# Interface mutations in a minibinder against a bacterial inhibitor of cysteine peptidase

Target, inhibitor of cysteine peptidase: MRRLALVALLLAAAGTAGCHHRPSFHDPAQPIEVRAGSEFELAMQSNHSTGYEWVLVDSAALGPVRLVAKHYAIPRRNRGANGAGGTERWIFRTDGPGNGVVALAYKRPWETKPPVDSARFRVTVR

Starting binder: GRVRFDPRDLSGLDYLEYYLENADELLGENLPPSVYVQRIFEHAEGNLSPEEAKEIIMERFDMSEESFERFEEFVRARQ

A model of the two together, with the target as the first chain:
């Protein structure tokens, strides 16, 4: 009994700590509702070979939402398809209850002209 | 059948054009966008005069003269 409880505790702790329970969103029209202290992902279509990427704008609007990481990958189905692009996965963490907006702009980081696209995700943290 | 296309058989300018069209595959995945553009520009400079390389990059990426100058500054500041 003590050995089973210890093993179960270690597996539960490891599973919980390493578990990928991160919801993923891609449609700015769909409001995001998440718990405080959790993570969520935005999946944004992008093609870095064009010089363009999504960038975070208006960081004051984030409220209880914090950027943790941003990754880019070309999916297997697009390999060999020149110019097809990939996905930026933006990972956020929430600190407390409240409302925030994740505002993203699609631009080349060295250019000052208006972005060619934008997205605003409404986030409710409970 | 079909004769297999081998990019290594292309001459300088034809290979540059192939490189420009296939850079994401040739350079690999997961690179920042400025690095893709930088690598493409460096390849063009290896095959063309500086002025020709600049013009090809500006056309390929639809960059103005100002955009290209800002790109060069951006890359330089990151090195």
């Amino acid at each position: 009994m003590r050995r089973l409880a210890l093993v179960a505790l270690l597996l539960a702790a490891a599973g919980t700590a390493g578990c990928h329970h991160r919801p993923s969103f891609h449609d700015p029209a769909q409001p995001i509702e998440v718990r405080a202290g959790s993570e969520f992902e935005l999946a944004m279509q992008s093609n870095h070979s064009t010089g363009y990427e999504w960038v975070l704008v208006d960081s004051a609007a984030l409220g209880p939402v914090r950027l943790v990481a941003k990754h880019y990958a070309i999916p297997r189905r697009n390999r060999g398809a020149n110019g097809a692009g990939g996905t930026e996965r933006w990972i956020f963490r929430t600190d407390g209850p409240g409302n925030g907006v994740v505002a993203l702009a699609y631009k080349r980081p060295w250019e000052t002209k208006p972005p060619v696209d934008s997205a605003r995700f409404r986030v409710t943290v409970r | 059948g079909r004769v297999r296309f081998d990019p290594r058989d292309l001459s300088g300018l034809d290979y540059l054009e192939y490189y420009l069209e296939n850079a994401d595959e040739l350079l690999g995945e997961n690179l920042p966008p400025s690095v893709y553009v930088q690598r493409i520009f460096e390849h063009a400079e290896g095959n063309l005069s500086p002025e020709e390389a600049k013009e090809i990059i500006m056309e390929r990426f639809d960059m103005s003269e100002e955009s290209f100058e800002r790109f060069e500054e951006f890359v330089r500041a990151r090195q």

All structures and effects on binding described here were computed rather than measured.

## N22D/P33D/E66R

The binder mutant N22D/P33D/E66R was predicted to weaken binding sharply relative to the starting design, which remained the current lead. In binder helix 2, P33 had rested against target H48, G51, Y52 and E53, whereas N22 and E66 had made little or no contact. The mutant could not be placed reliably, perhaps because it brought a carboxylate close to target E53.

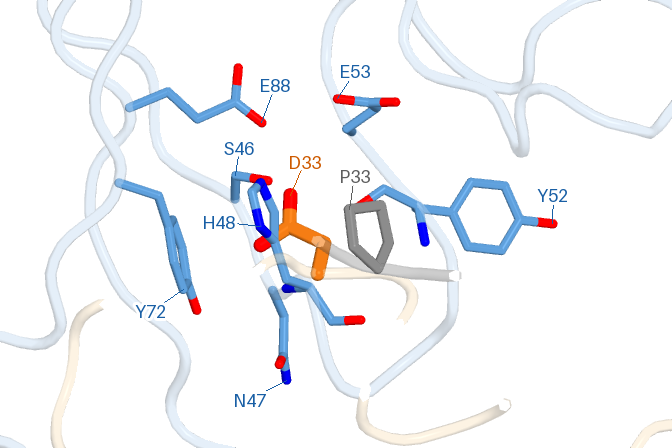
P33D overlaid on the earlier pose near target H48, Y52 and E53, with the old side chain gray, the new one orange and target residues blue. In every panel, a dashed line is a polar contact in that particular model; a bond that most other predictions lack is treated as absent in the text.

## N30D/P33A

N30D/P33A was predicted to boost binding and became the current lead. Binder loop residue N30 had only grazed target Y72, A73 and I74, but D30 hydrogen-bonded to the Y72 backbone through both its backbone and its side chain. Binder A33 kept the packing partners of proline while offering a backbone NH, which proline lacks. Either mutation could have supplied the gain.

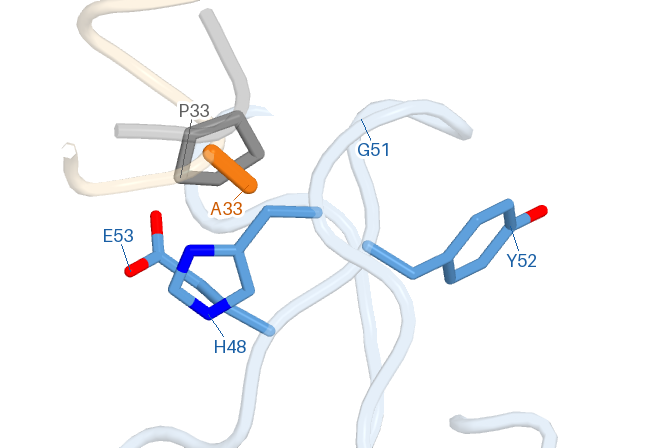
P33A beside target H48, G51, Y52 and E53.

## S34Y/F61Q/E66L

Combining S34Y/F61Q/E66L was predicted to diminish binding greatly, and no dependable complex emerged. Binder S34 had lain against target W110, while F61 had contacted target T50 and made a backbone hydrogen bond to target R108. Tyrosine may have crowded the tryptophan, or polar glutamine may have been a poor substitute for the phenyl ring. Binder E66 had been peripheral.

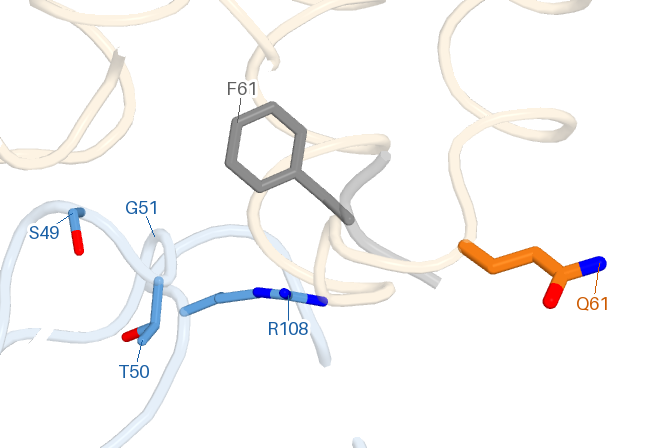
F61Q overlaid on the earlier pose near target T50 and R108.

## E29Q/D30E/S67G

E29Q/D30E/S67G was predicted to weaken binding severely. In the current lead, E29 formed a salt bridge with target R79, D30 held the backbone of target Y72, and S67 hydrogen-bonded to target W110 and E111. The mutant's placement was uncertain, but all were plausibly compromised: glutamine has no charge, glutamate reaches farther than aspartate, and glycine lacks a hydroxyl and could loosen helix 4.

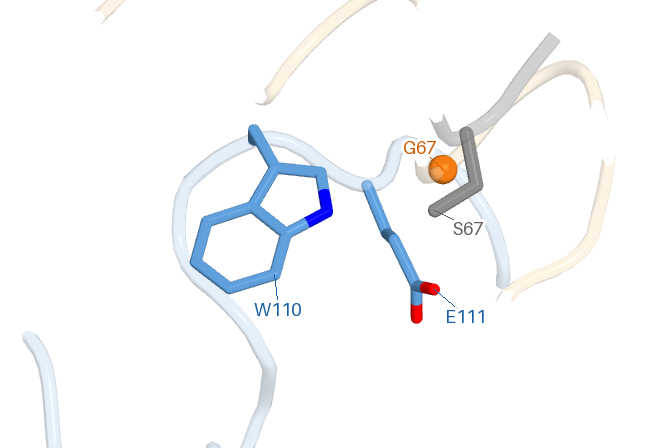
S67G overlaid on the earlier pose near target W110 and E111.

## E29R/S34N

The pair E29R/S34N was predicted to diminish binding sharply and gave no well-defined complex. Charge reversal at binder position 29 probably replaced attraction to target R79 with repulsion. Asparagine may also have fitted less well than binder S34 against target W110.

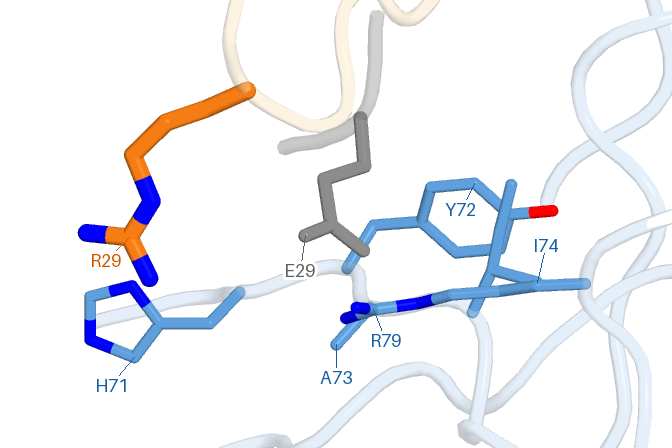
E29R overlaid on the earlier pose near target I74 and R79.

## D30W/L31S

D30W/L31S was predicted to weaken binding greatly. These adjacent binder loop residues had hydrogen-bonded to target Y72 and H48, respectively. Tryptophan removed the carboxylate, while serine, although able to make the same backbone bond as leucine, may have supported the loop less well. Without a reliable model, neither explanation could be checked.

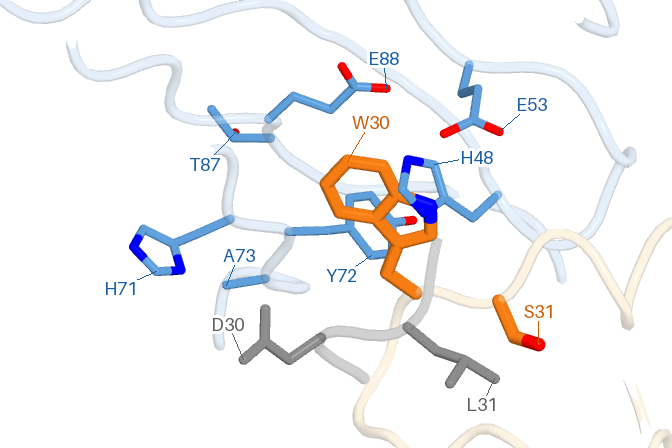
D30W/L31S overlaid on the earlier pose near target H48 and Y72.

## D24L/P32N/A33Q

Together, D24L/P32N/A33Q were predicted to diminish binding severely, leaving the binder's orientation unresolved. Binder D24 and P32 had only skimmed the target, whereas A33 had nestled against target H48, G51, Y52 and E53. Glutamine may have been too long for that space, though losing the rigid P32 could also have mattered.

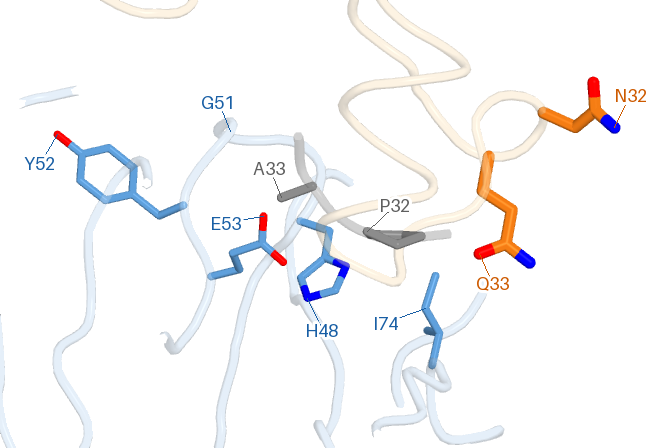
P32N/A33Q overlaid on the earlier pose near target H48, G51 and E53.

## E29L/F61V

E29L/F61V was predicted to weaken binding sharply, with no credible docking arrangement. Leucine might have preserved packing against target I74, but could not form the salt bridge to target R79. In binder helix 3, the short, branched valine may have failed to reach target T50.

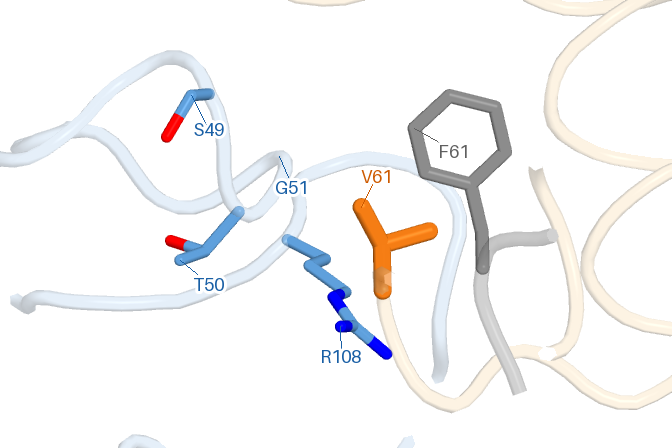
F61V beside target S49, T50, G51 and R108.

## A33M/F61W/E66D

The mutant A33M/F61W/E66D was predicted to diminish binding greatly. It enlarged two binder side chains that had already met the target loop around T50 and G51, so crowding was a possible reason that it found no clear placement. E66D conserved the charge of a residue that had only brushed target T112.

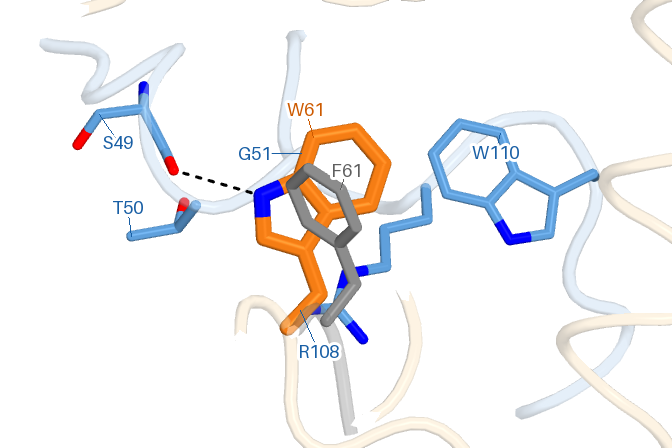
F61W beside target T50, R108 and W110.

## S34K/F61W

S34K/F61W was predicted to weaken binding severely, and its contacts could not be assigned. A long, charged lysine replaced the small serine beside target W110, and a bulkier ring replaced the one at target T50. Either could have obstructed the fit, since F61W was again accompanied by another change.

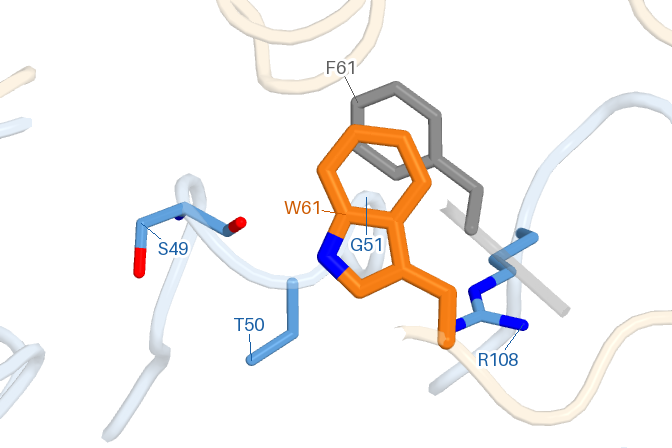
F61W with target S49, T50, G51 and R108.

## A33M/S34D/D62V

Introducing A33M/S34D/D62V was predicted to diminish binding sharply and yielded no trustworthy complex. Methionine added bulk near target G51, and aspartate may have been costly to desolvate against target W110. Binder D62 had made only marginal contact with target R108, although valine could have altered its loop.

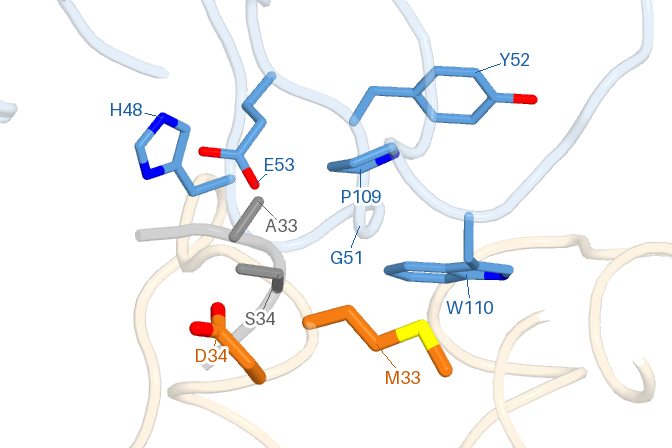
A33M/S34D overlaid on the earlier pose near target G51, E53 and W110.

## E29Y/F74Y

E29Y/F74Y was predicted to strengthen binding and joined N30D/P33A in the current lead. Binder Y29 gave up the salt bridge but packed against target I74 and R79, paired backbones with I74 and hydrogen-bonded to the backbone of target G80. A negative charge was therefore dispensable here, perhaps because a broad ring with a hydroxyl offered what glutamine, arginine and leucine had not.

Binder Y74 retained the contacts of phenylalanine with target P109 and W110, and its contribution was not isolated. Elsewhere, binder D24 gained a hydrogen bond to the backbone of target G83, while binder D30 lost its bonds to target Y72.

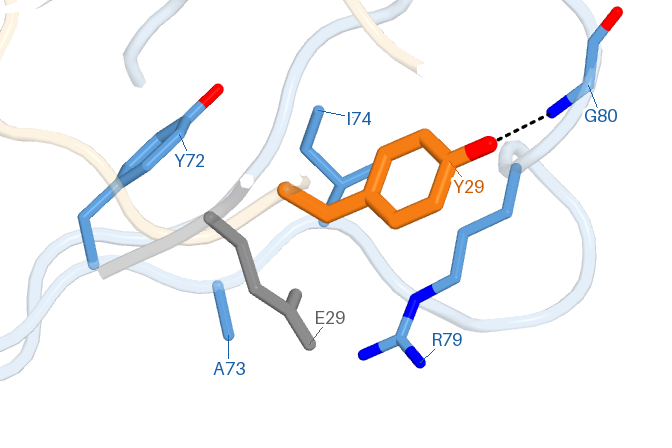
E29Y beside target I74, R79 and G80.

## L31Q/A33F

L31Q/A33F was predicted to diminish binding. Both binder positions lost their backbone hydrogen bonds to target H48. F33 lay against target S49, T50, G51 and W110, abandoning H48 and E53, and binder V37 lost contact with target W110. The ring apparently could not fit where alanine had, and new packing of binder D24 against target I74 did not compensate.

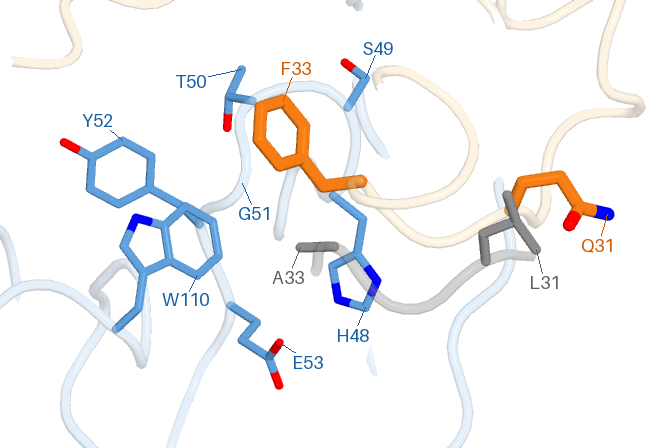
L31Q/A33F beside target H48, T50, G51 and W110.

## Y29E/S34P

The combination Y29E/S34P was predicted to weaken binding. Binder E29 recovered the salt bridge with target R79 but lacked the contacts of tyrosine with target I74 and G80. Binder P34 packed against target P109 and W110, and binder D30 re-engaged target Y72. However, binder D24 lost its hydrogen bond to target G83, as did binder S67 with target W110 and E111. These losses seemed to outweigh the gains.

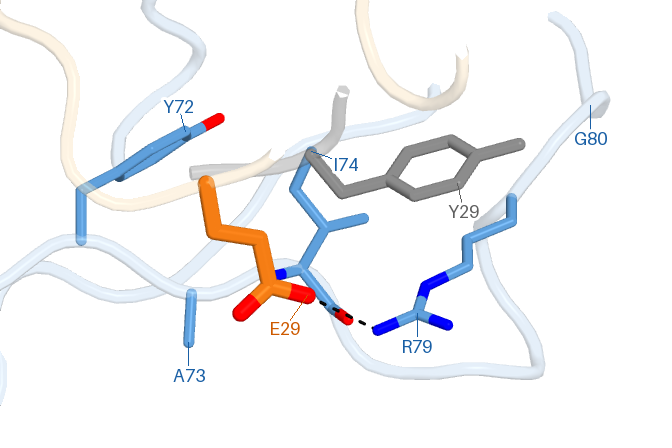
Y29E beside target A73, I74, R79 and G80.

## F61Y/M63L

F61Y/M63L was predicted to diminish binding greatly, and the binder could no longer be positioned with confidence. Binder F61 had contacted target T50, and binder M63 had contacted target W110. Those contacts did not readily explain so large a loss from conservative mutations, unless the fit left little room for a hydroxyl or a branch.

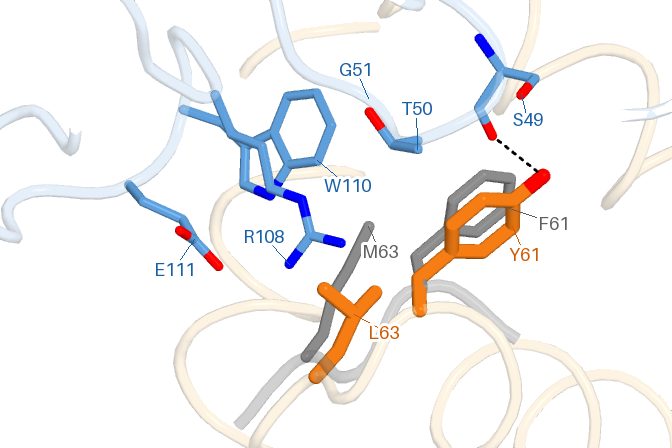
F61Y/M63L beside target T50, R108 and W110.

## P32M/S34P/R70Q

P32M/S34P/R70Q was predicted to boost binding, and all three mutations entered the current lead. Where binder P32 had scarcely reached target H48, the longer M32 lay across target H48, K70, H71 and Y72. Binder P34 turned glancing contact into packing against target E53, P109 and W110, and neighboring binder A33 gained a backbone hydrogen bond to target E53. Binder Q70 stayed against target W110 and hydrogen-bonded to target T112.

Proline suits the first turn of a helix and stacks well on aromatic rings. However, S34P had also appeared in an unfavorable mutant alongside Y29E, so its own contribution remained uncertain.

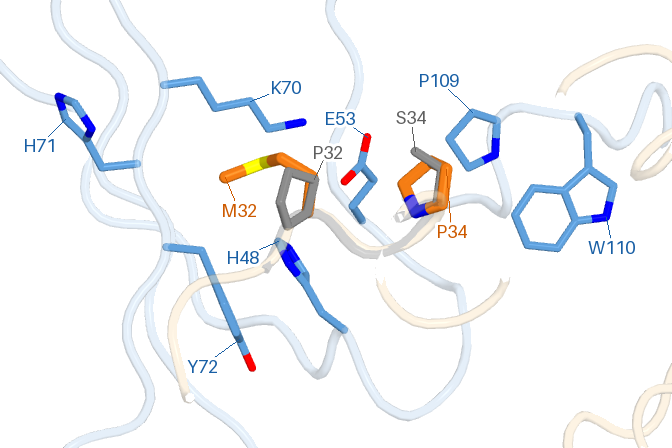
P32M/S34P beside target H48, Y72, P109 and W110.

## L20I/A33R/E66D

L20I/A33R/E66D was predicted to weaken binding severely and produced no reliable complex. Arginine probably overfilled the site where binder A33 had made backbone hydrogen bonds to target H48 and E53. Isoleucine might also have disturbed helix 1, where the backbone of binder L20 had bonded to target N82. Binder E66 had remained marginal.

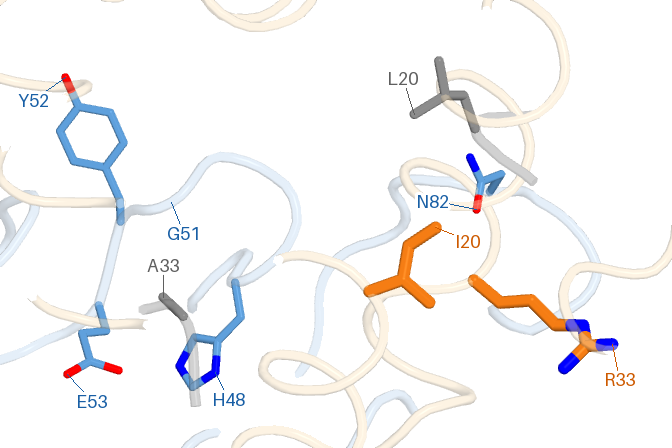
L20I/A33R overlaid on the earlier pose near target H48, E53 and N82.

## E29Y/N30D/P32M/P33A/S34P/R70Q/F74Y

The best design carried these seven mutations, which together were predicted to strengthen binding greatly over the start. Its interface was modelled with confidence.

Final binder: GRVRFDPRDLSGLDYLEYYLENADELLGYDLMAPVYVQRIFEHAEGNLSPEEAKEIIMERFDMSEESFEQFEEYVRARQ

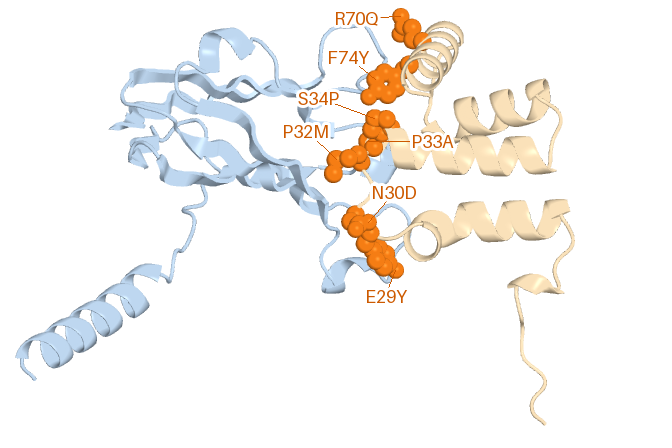
The final complex, with the target pale blue, the binder pale orange and side chains that differ from the start as orange spheres.

The predictions favored a binder that surrounded target W110 with largely nonpolar and aromatic side chains: P34, V37, M63, F71 and Y74. At the rim, the neutral polar binder residues S67 and Q70 hydrogen-bonded to the target segment from W110 to T112. Along the rest of the interface, the preferred binder residues were a small alanine at 33 against target H48, G51 and E53, a flexible methionine at 32 reaching target Y72, tyrosine at 29 against target I74 and R79, and phenylalanine at 61 against target T50. Binder helix 1 added backbone hydrogen bonds to target N82, with D24 engaging the backbone of target G83 and A84.

The predictions disfavored mutants with long, bulky or charged residues at binder position 33, anything tested other than serine or proline at 34, glutamine, arginine or leucine at 29, or any tested replacement of L31 or F61. Because every mutant combined mutations, these preferences were inferred from recurring patterns rather than isolated effects.